What a minibinder needs to fit a Streptomyces DUF3224 protein

A tryptophan sits at the heart of this site on the target, a DUF3224 domain-containing protein from Streptomyces. Its backbone pairs with a strand of an 82-residue minibinder, while its side chain meets the binder's helix. None of these binders has been made or assayed, so all structures and binding effects are predictions.

Target sequence: MAGQQAAKATFRMLSWDEKPLGEEQEGGPRIVHASTTQRFEGEIEGDVRAEYLMVRPDDTFADIAGMLTVTGTLGGRSGGFALRTNGTFDKGTLQAELWVVPGSGTGELAGLSGGGNYLSQEEAAGTVSLSYRFD

Starting binder: MPKLREYVRRRYVIRANGKEMTINADIPVDHRGGRWARLRVKDLKTGEVQEEVMLLLDAYFFRMALGGDPDIEVTIEEVEPQ

The predicted pose of the binder on its target:
Amino acid sequence: MAGQQAAKATFRMLSWDEKPLGEEQEGGPRIVHASTTQRFEGEIEGDVRAEYLMVRPDDTFADIAGMLTVTGTLGGRSGGFALRTNGTFDKGTLQAELWVVPGSGTGELAGLSGGGNYLSQEEAAGTVSLSYRFD
Amino acid sequence: MPKLREYVRRRYVIRANGKEMTINADIPVDHRGGRWARLRVKDLKTGEVQEEVMLLLDAYFFRMALGGDPDIEVTIEEVEPQ
């Protein structure tokens, strides 16, 4: 039986704070820890906190891994959940995968599982897409 | 022997369409020879313009973060290193 549901949202960044992860040598890649707050709007509505690690080997590329927490609604169900992400940012194009962290759903989102993507294409606003289900 | 990287902490506040985004970043001092850009943000309702010069990667990132709002025009122009 197919219990899979879909949700799409746009996101808006409210704050971004980045620092080097540790000591670095001149001429080498930048390795950065960033903390961000965001808002999802659409079929996902919520406040987002995220922590990212990024490697920037040059001035136009970042390889990214991180965790997000979302508090709000998903498909009309209220609660919270966490997402794991990895991907790339290349000359303004974001492509990243998302996975719901098993066991992270709270409230009406208990039992949530799924995955999806962050995408930014052709200078358009970034979008979040999830395919999800409940136990 | 390679020199340890030093940083200058920079803060940017970008305001458009009644919204505010705050960015804080440690910018490498040794990145003078890197690629730089002028990020231009125009509020299309008021005609107000804000410009900031930053590393090119950061400009791409902030354009993405501001994109999709039809009342904000965001453009990037690569400029000479500082």

Each variant is built from and compared with the reference, the best design so far, and its substitutions carry forward only where stated. Substituted residues always belong to the binder, and the partners they touch belong to the target.

1. Binder Arg5 forms a salt bridge with target Glu24, and Tyr60 on the helix lies against Thr60, Phe89, Lys91 and Gly92. What do R5L and Y60I do? Result: Predicted affinity decreases sharply. The bridge disappears, Ile60 reaches only Phe89, and the binder shifts position. Either the lost charge or the lost ring could be responsible.

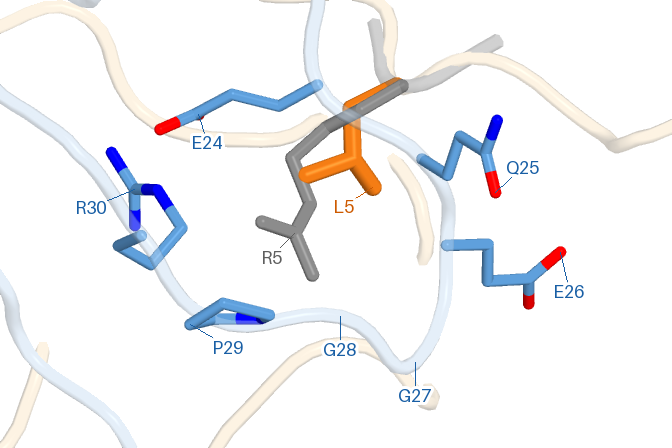
R5L is shown with target Glu24 through Arg30, the old side chain in gray, the new in orange and the target in blue. In every panel, a dashed line is a polar contact in that particular model; some don't hold up in repeat predictions, and the text doesn't count them.

2. In the binder's loops, Lys3 pairs with the backbone of target Glu26, while Val29 has no lasting partner. How do K3R and V29E fare? Result: The ranking hardly moves. Arg3 adds a salt bridge to Glu26, perhaps worth little where water competes, and Glu29 remains unengaged.

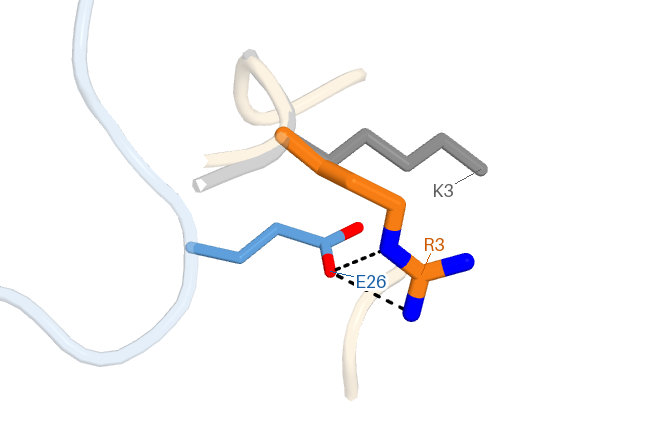
K3R is shown beside target Glu26.

3. Binder Leu4 grazes the target loop from Glu23 to Glu26, and Arg9 on the first strand bonds to Asp17 and the Glu18 backbone. What follows from L4Y and R9W? Result: Predicted affinity is about the same. Tyr4 rests on Glu23, while Trp9 finds no steady partner. The arginine's bonds may be dispensable, or offset by new contacts.

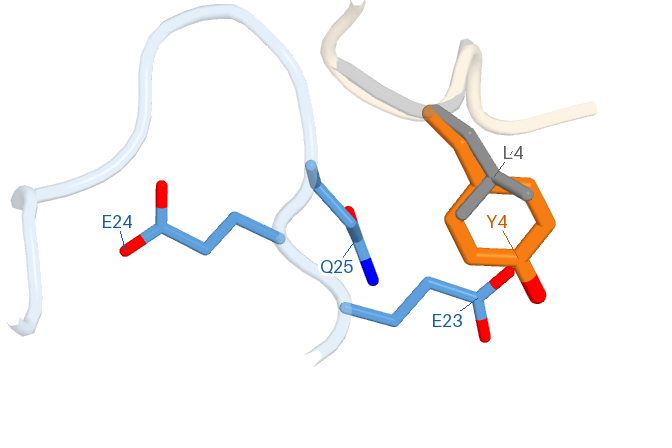
L4Y appears with target Glu23, Glu24 and Gln25.

4. Binder Thr22, on the second strand, pairs with the backbones of target Leu14 and Trp16, and Tyr60 covers the Phe89 patch. Where do T22Y and Y60Q rank? Result: The variant ranks worse. Tyr22 keeps the pairing and adds Ser15, but Gln60 gives up Thr60 and Lys91, making the missing ring at position 60 the likelier cause.

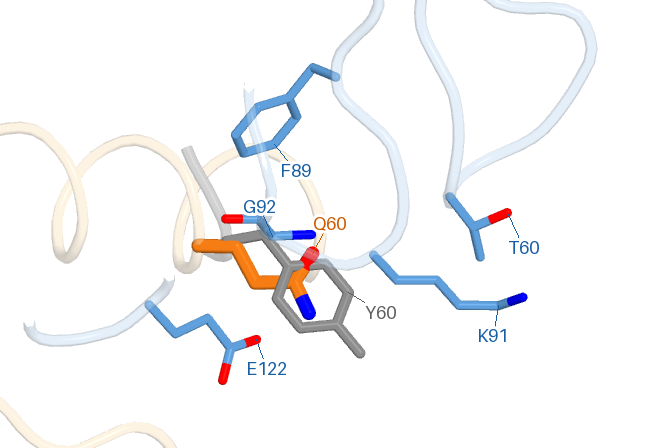
Y60Q is drawn among target Thr60, Phe89, Lys91 and Gly92.

5. Near the binder's amino terminus, Pro2 touches target Gln25, and on the second strand Ile23 leans on Trp16. What is the effect of P2Y and I23V? Result: The variant scores level with the reference. Tyr2 only brushes Gln25, and valine still reaches Trp16, so the smaller branched side chain seems sufficient.

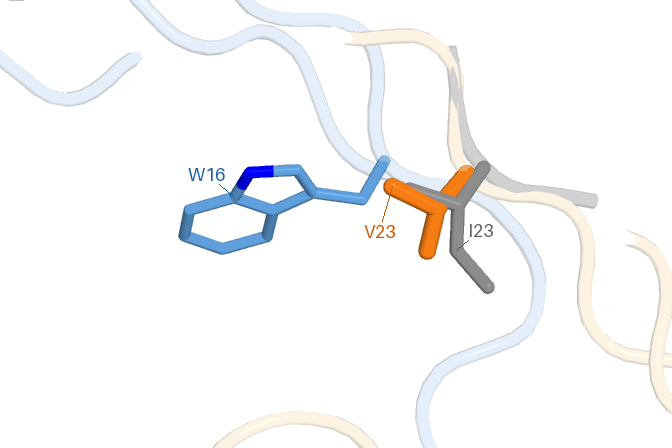
I23V is shown next to target Trp16.

6. Binder Tyr7, on the first strand, contacts target Pro20 and Glu24, while Leu57 on the helix nestles among Arg56, Asp59, Thr60, Phe61 and Phe89. How do Y7N and L57V compare? Result: Little changes in predicted affinity. Val57 loses Thr60 and Phe61. Asn7 leaves Pro20 but hydrogen-bonds to Glu24 and Arg30, which may compensate.

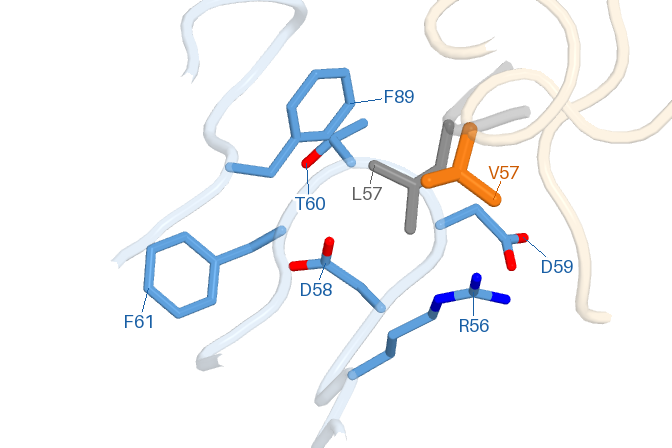
L57V appears with target Arg56, Asp59, Thr60, Phe61 and Phe89.

7. Binder Met21, on the second strand, touches target Met13, and Met64 on the helix meets Phe89, Leu94 and Ser120. What happens with M21I and M64K? Result: This is expected to be a weaker binder. Ile21 retains Met13, whereas Lys64 leaves Phe89 and Leu94 to bond with the backbone of Gln121, Glu122 and Ala124. Those bonds probably fail to repay the lost hydrophobic contact.

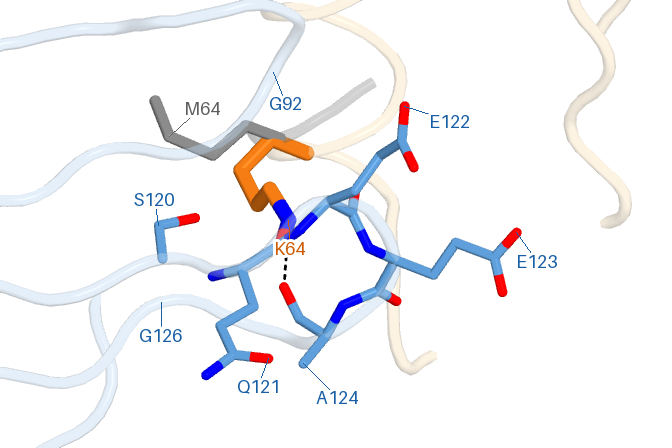
M64K is shown with target Ser120 through Ala124.

8. Binder Leu4 skims the target's acidic loop, and Ile23 rests on Trp16. What do L4E and I23V bring? Result: There is no clear predicted gain or loss. Val23 keeps its contact, and Glu4 lies near Glu23, a pairing of like charges that appears tolerable here.

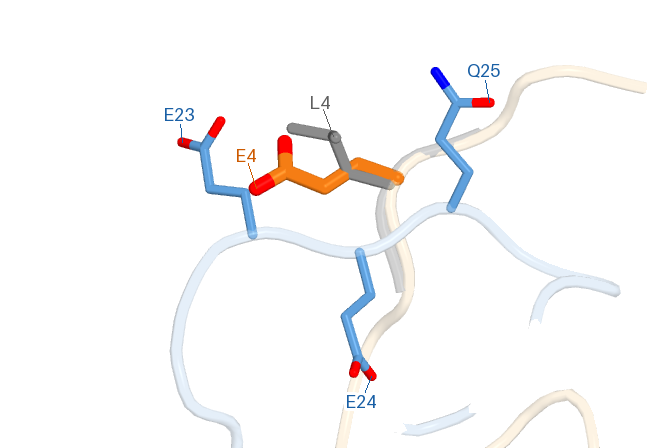
L4E is drawn beside target Glu23, Glu24 and Gln25.

9. On the binder's strands, Pro28 sits against target Arg30, which Leu55 only just reaches. How do P28Y and L55D perform? Result: The variant scores below the reference. Asp55 gains a salt bridge to Arg30, but Tyr28 makes only glancing contact. Lost packing, or the cost of drawing aspartate out of water, may outweigh the bridge.

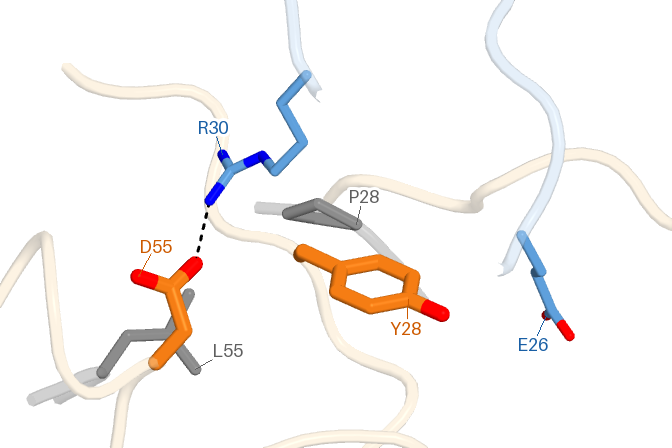
P28Y and L55D appear with target Glu26 and Arg30.

10. In a binder loop, Asp30 lies against target Glu26 and bonds to the Gly27 backbone, while Gly33 has no regular partner. What comes of D30N and G33D? Result: Predicted affinity increases, and the variant becomes the reference. Asn30 just grazes Glu26, as Asp33 does Asp59. Relief of repulsion between Asp30 and Glu26 is plausible, though neither substitution is tested alone.

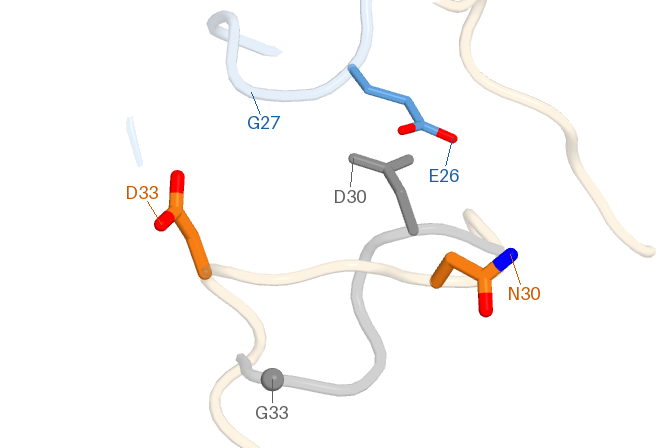
D30N and G33D are shown with target Glu26 and Gly27.

11. Binder Arg5 bridges to target Glu24 and bonds to the Gly28 and Pro29 backbones, while Tyr7 touches Pro20 and hydrogen-bonds to Glu24. What about R5S and Y7F? Result: The pair brings a predicted loss. Ser5 disengages, Phe7 keeps only Pro20, and binder Lys3 lets go of target Glu26. A looser hold on the acidic loop is the likely reason.

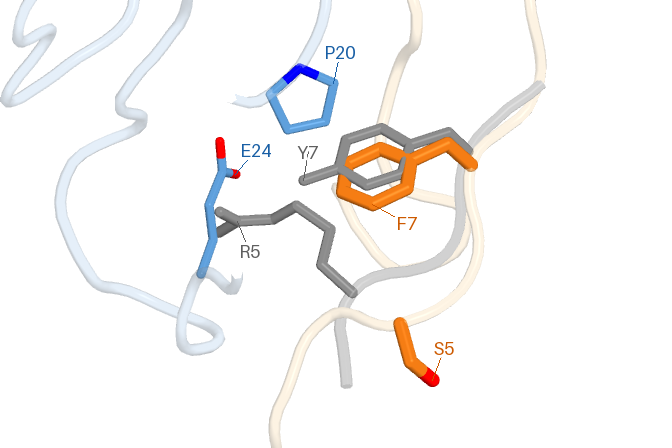
R5S and Y7F appear with target Pro20 and Glu24, the old binder overlaid on the new pose.

12. Binder Arg32, in a loop, has no stable contact, and binder Phe61 on the helix meets target Trp16 and Phe89. How do R32H and F61M fare? Result: The variant ranks better and takes over as the reference. His32 stays unengaged, while Met61 touches Met13 as well as both rings. A flexible side chain may fit this hollow better, although His32 could act indirectly.

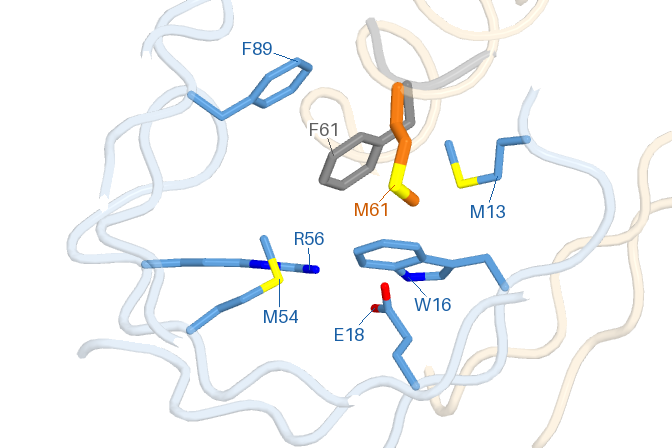
F61M is drawn among target Met13, Trp16, Met54 and Phe89.

13. Binder Leu4 lies at the fringe of the acidic loop, and Ala25 on the second strand touches target Glu18. What do L4A and A25R change? Result: Predicted affinity holds about steady. Ala4 contacts Glu23. Arg25 forms a salt bridge with Glu18 but also approaches target Arg56, so attraction and repulsion may cancel.

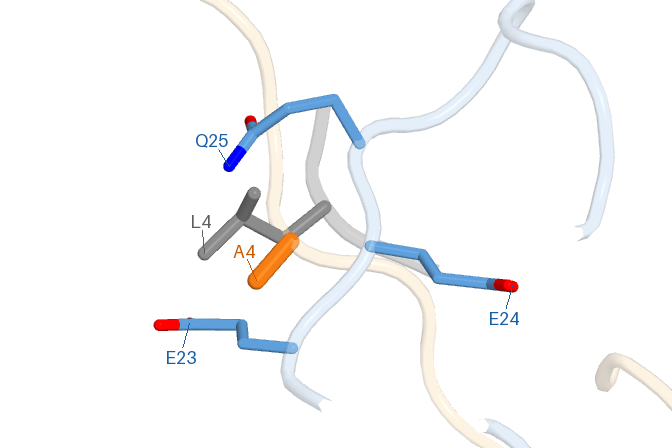
L4A is shown with target Glu23, Glu24 and Gln25.

14. Binder Asp26, on the second strand, rests on target Pro20, and Leu57 fills the space between Arg56 and Phe89. Where do D26Y and L57H land? Result: The variant ranks alongside the reference. His57 hydrogen-bonds to Arg56 but loses Thr60, Phe61 and Phe89. Tyr26 spreads onto Glu18 and Lys19, possibly making up the difference.

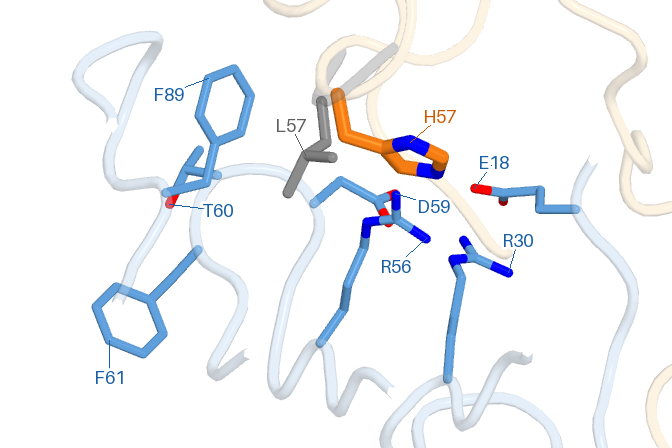
L57H appears with target Arg56, Asp59, Thr60, Phe61 and Phe89.

15. Binder Pro2 contacts target Gln25, and Asn24 pairs with the backbones of Trp16 and Glu18. What follows from P2N and N24L? Result: The ranking is essentially unchanged. Asn2 adds a hydrogen bond to Gln25. Leu24 preserves the strand pairing, presumably because those bonds need only main-chain atoms.

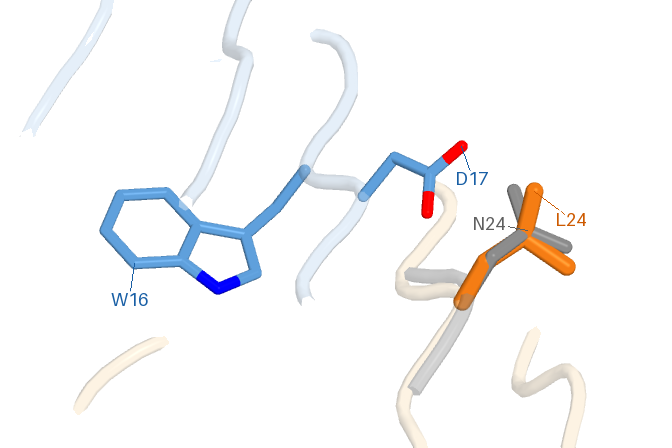
N24L is drawn beside target Trp16 and Asp17.

16. In the binder's loops, Leu4 brushes target Glu23 through Glu26, and Gly34 lightly touches Arg30 and Asp59. How do L4E and G34N compare? Result: Predicted affinity decreases. Glu4 again sits near Glu23, and Asn34 scarcely reaches Asp59. Because L4E is tolerated in variant 8, suspicion falls on losing the flexible glycine, but the contacts do not settle it.

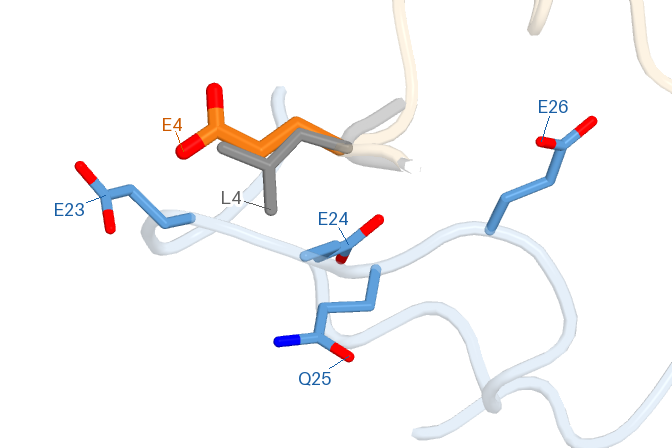
L4E is shown with target Glu23 through Glu26.

17. On the binder's helix, Leu57 contacts target Arg56, Asp59, Thr60, Phe61 and Phe89, and Met61 touches Met13, Trp16 and Phe89. What do L57M and M61L do? Result: The variant is expected to be a stronger binder and becomes the reference. Met57 keeps the same partners, and Leu61 retains Trp16 and Phe89. A closer match of shapes is possible, though the contacts alone do not explain the gain.

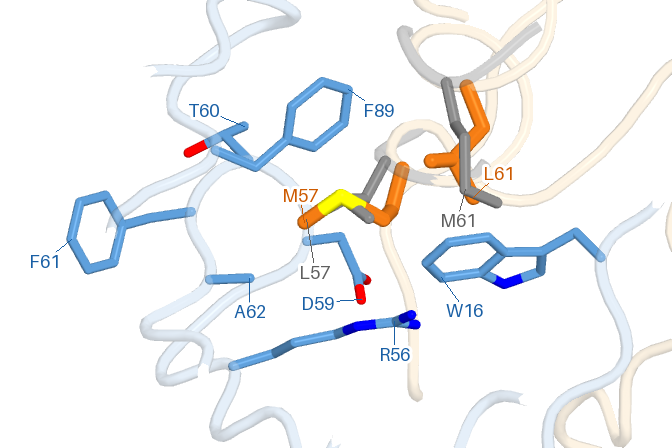
L57M and M61L appear with target Trp16, Arg56, Asp59 through Ala62, and Phe89.

18. Binder Lys3 lies along target Glu26, and binder Asp58 on the helix sits near Glu18. What is the effect of K3E and D58P? Result: The predicted loss is large. Glu3 keeps only its backbone bond, and Pro58 has no steady partner. Another acid may be repelled by the acidic loop, and proline may disturb the helix.

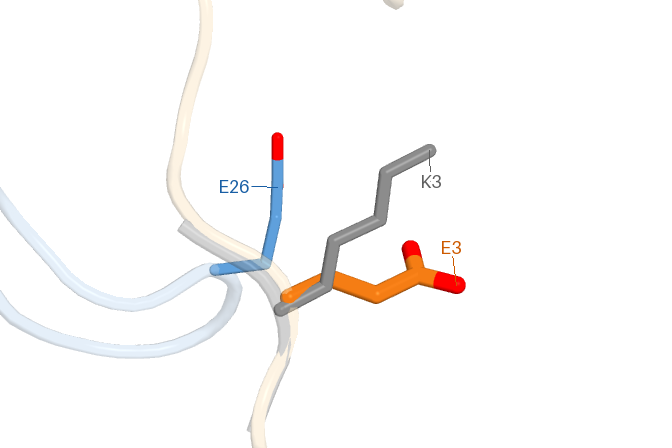
K3E is drawn next to target Glu26.

19. Binder Tyr7 contacts target Pro20 and Glu24, and Leu61 sits against Trp16 and Phe89. How do Y7K and L61W perform? Result: The variant scores far below the reference. Lys7 bridges to Glu24 but leaves Pro20, while Trp61 extends to Met54. Since variant 6 tolerates losing Pro20, crowding by tryptophan is a reasonable suspect, though lysine may contribute.

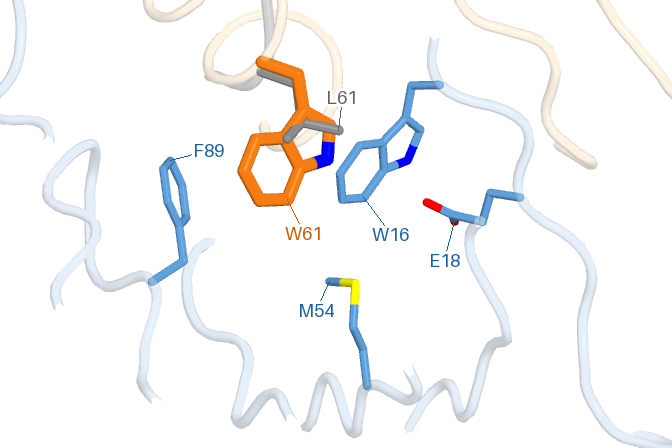
L61W is shown among target Trp16, Glu18, Met54 and Phe89.

The best design overall is variant 17, which differs from the start by D30N, R32H, G33D, L57M and F61L. It ranks far better than the start, and its interface is predicted with confidence.

Final binder: MPKLREYVRRRYVIRANGKEMTINADIPVNHHDGRWARLRVKDLKTGEVQEEVMLLMDAYLFRMALGGDPDIEVTIEEVEPQ

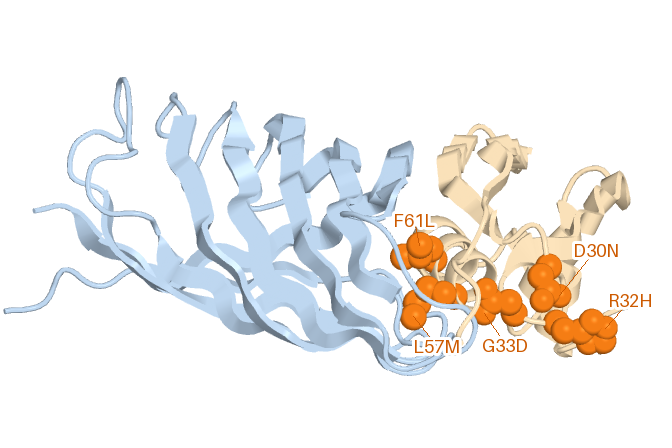
The whole final complex shows the target in pale blue and the binder in pale orange, with side chains that differ from the start as orange spheres.

The predictions favor a binder whose positions 22 and 24 pair through the backbone with target Leu14, Trp16 and Glu18, while its helix covers the hydrophobic surface around Trp16 and Phe89. On that helix, the preferred combination is methionine at 57, tyrosine at 60, leucine at 61 and methionine at 64. At the target's acidic loop, they favor binder Arg5 holding Glu24, a basic residue at 3, a hydrogen-bonding tyrosine or asparagine at 7, and neutral Asn30 together with Asp33.

The choices to avoid, each inferred from paired substitutions, are an acid at binder position 3, loss of Arg5 or Tyr60, proline at 58, tryptophan at 61 and lysine at 64. Binder Pro28, Gly34 and Leu55 also seem best left alone. Added salt bridges bring no predicted gain in these variants, whereas well-fitted nonpolar side chains appear to be rewarded.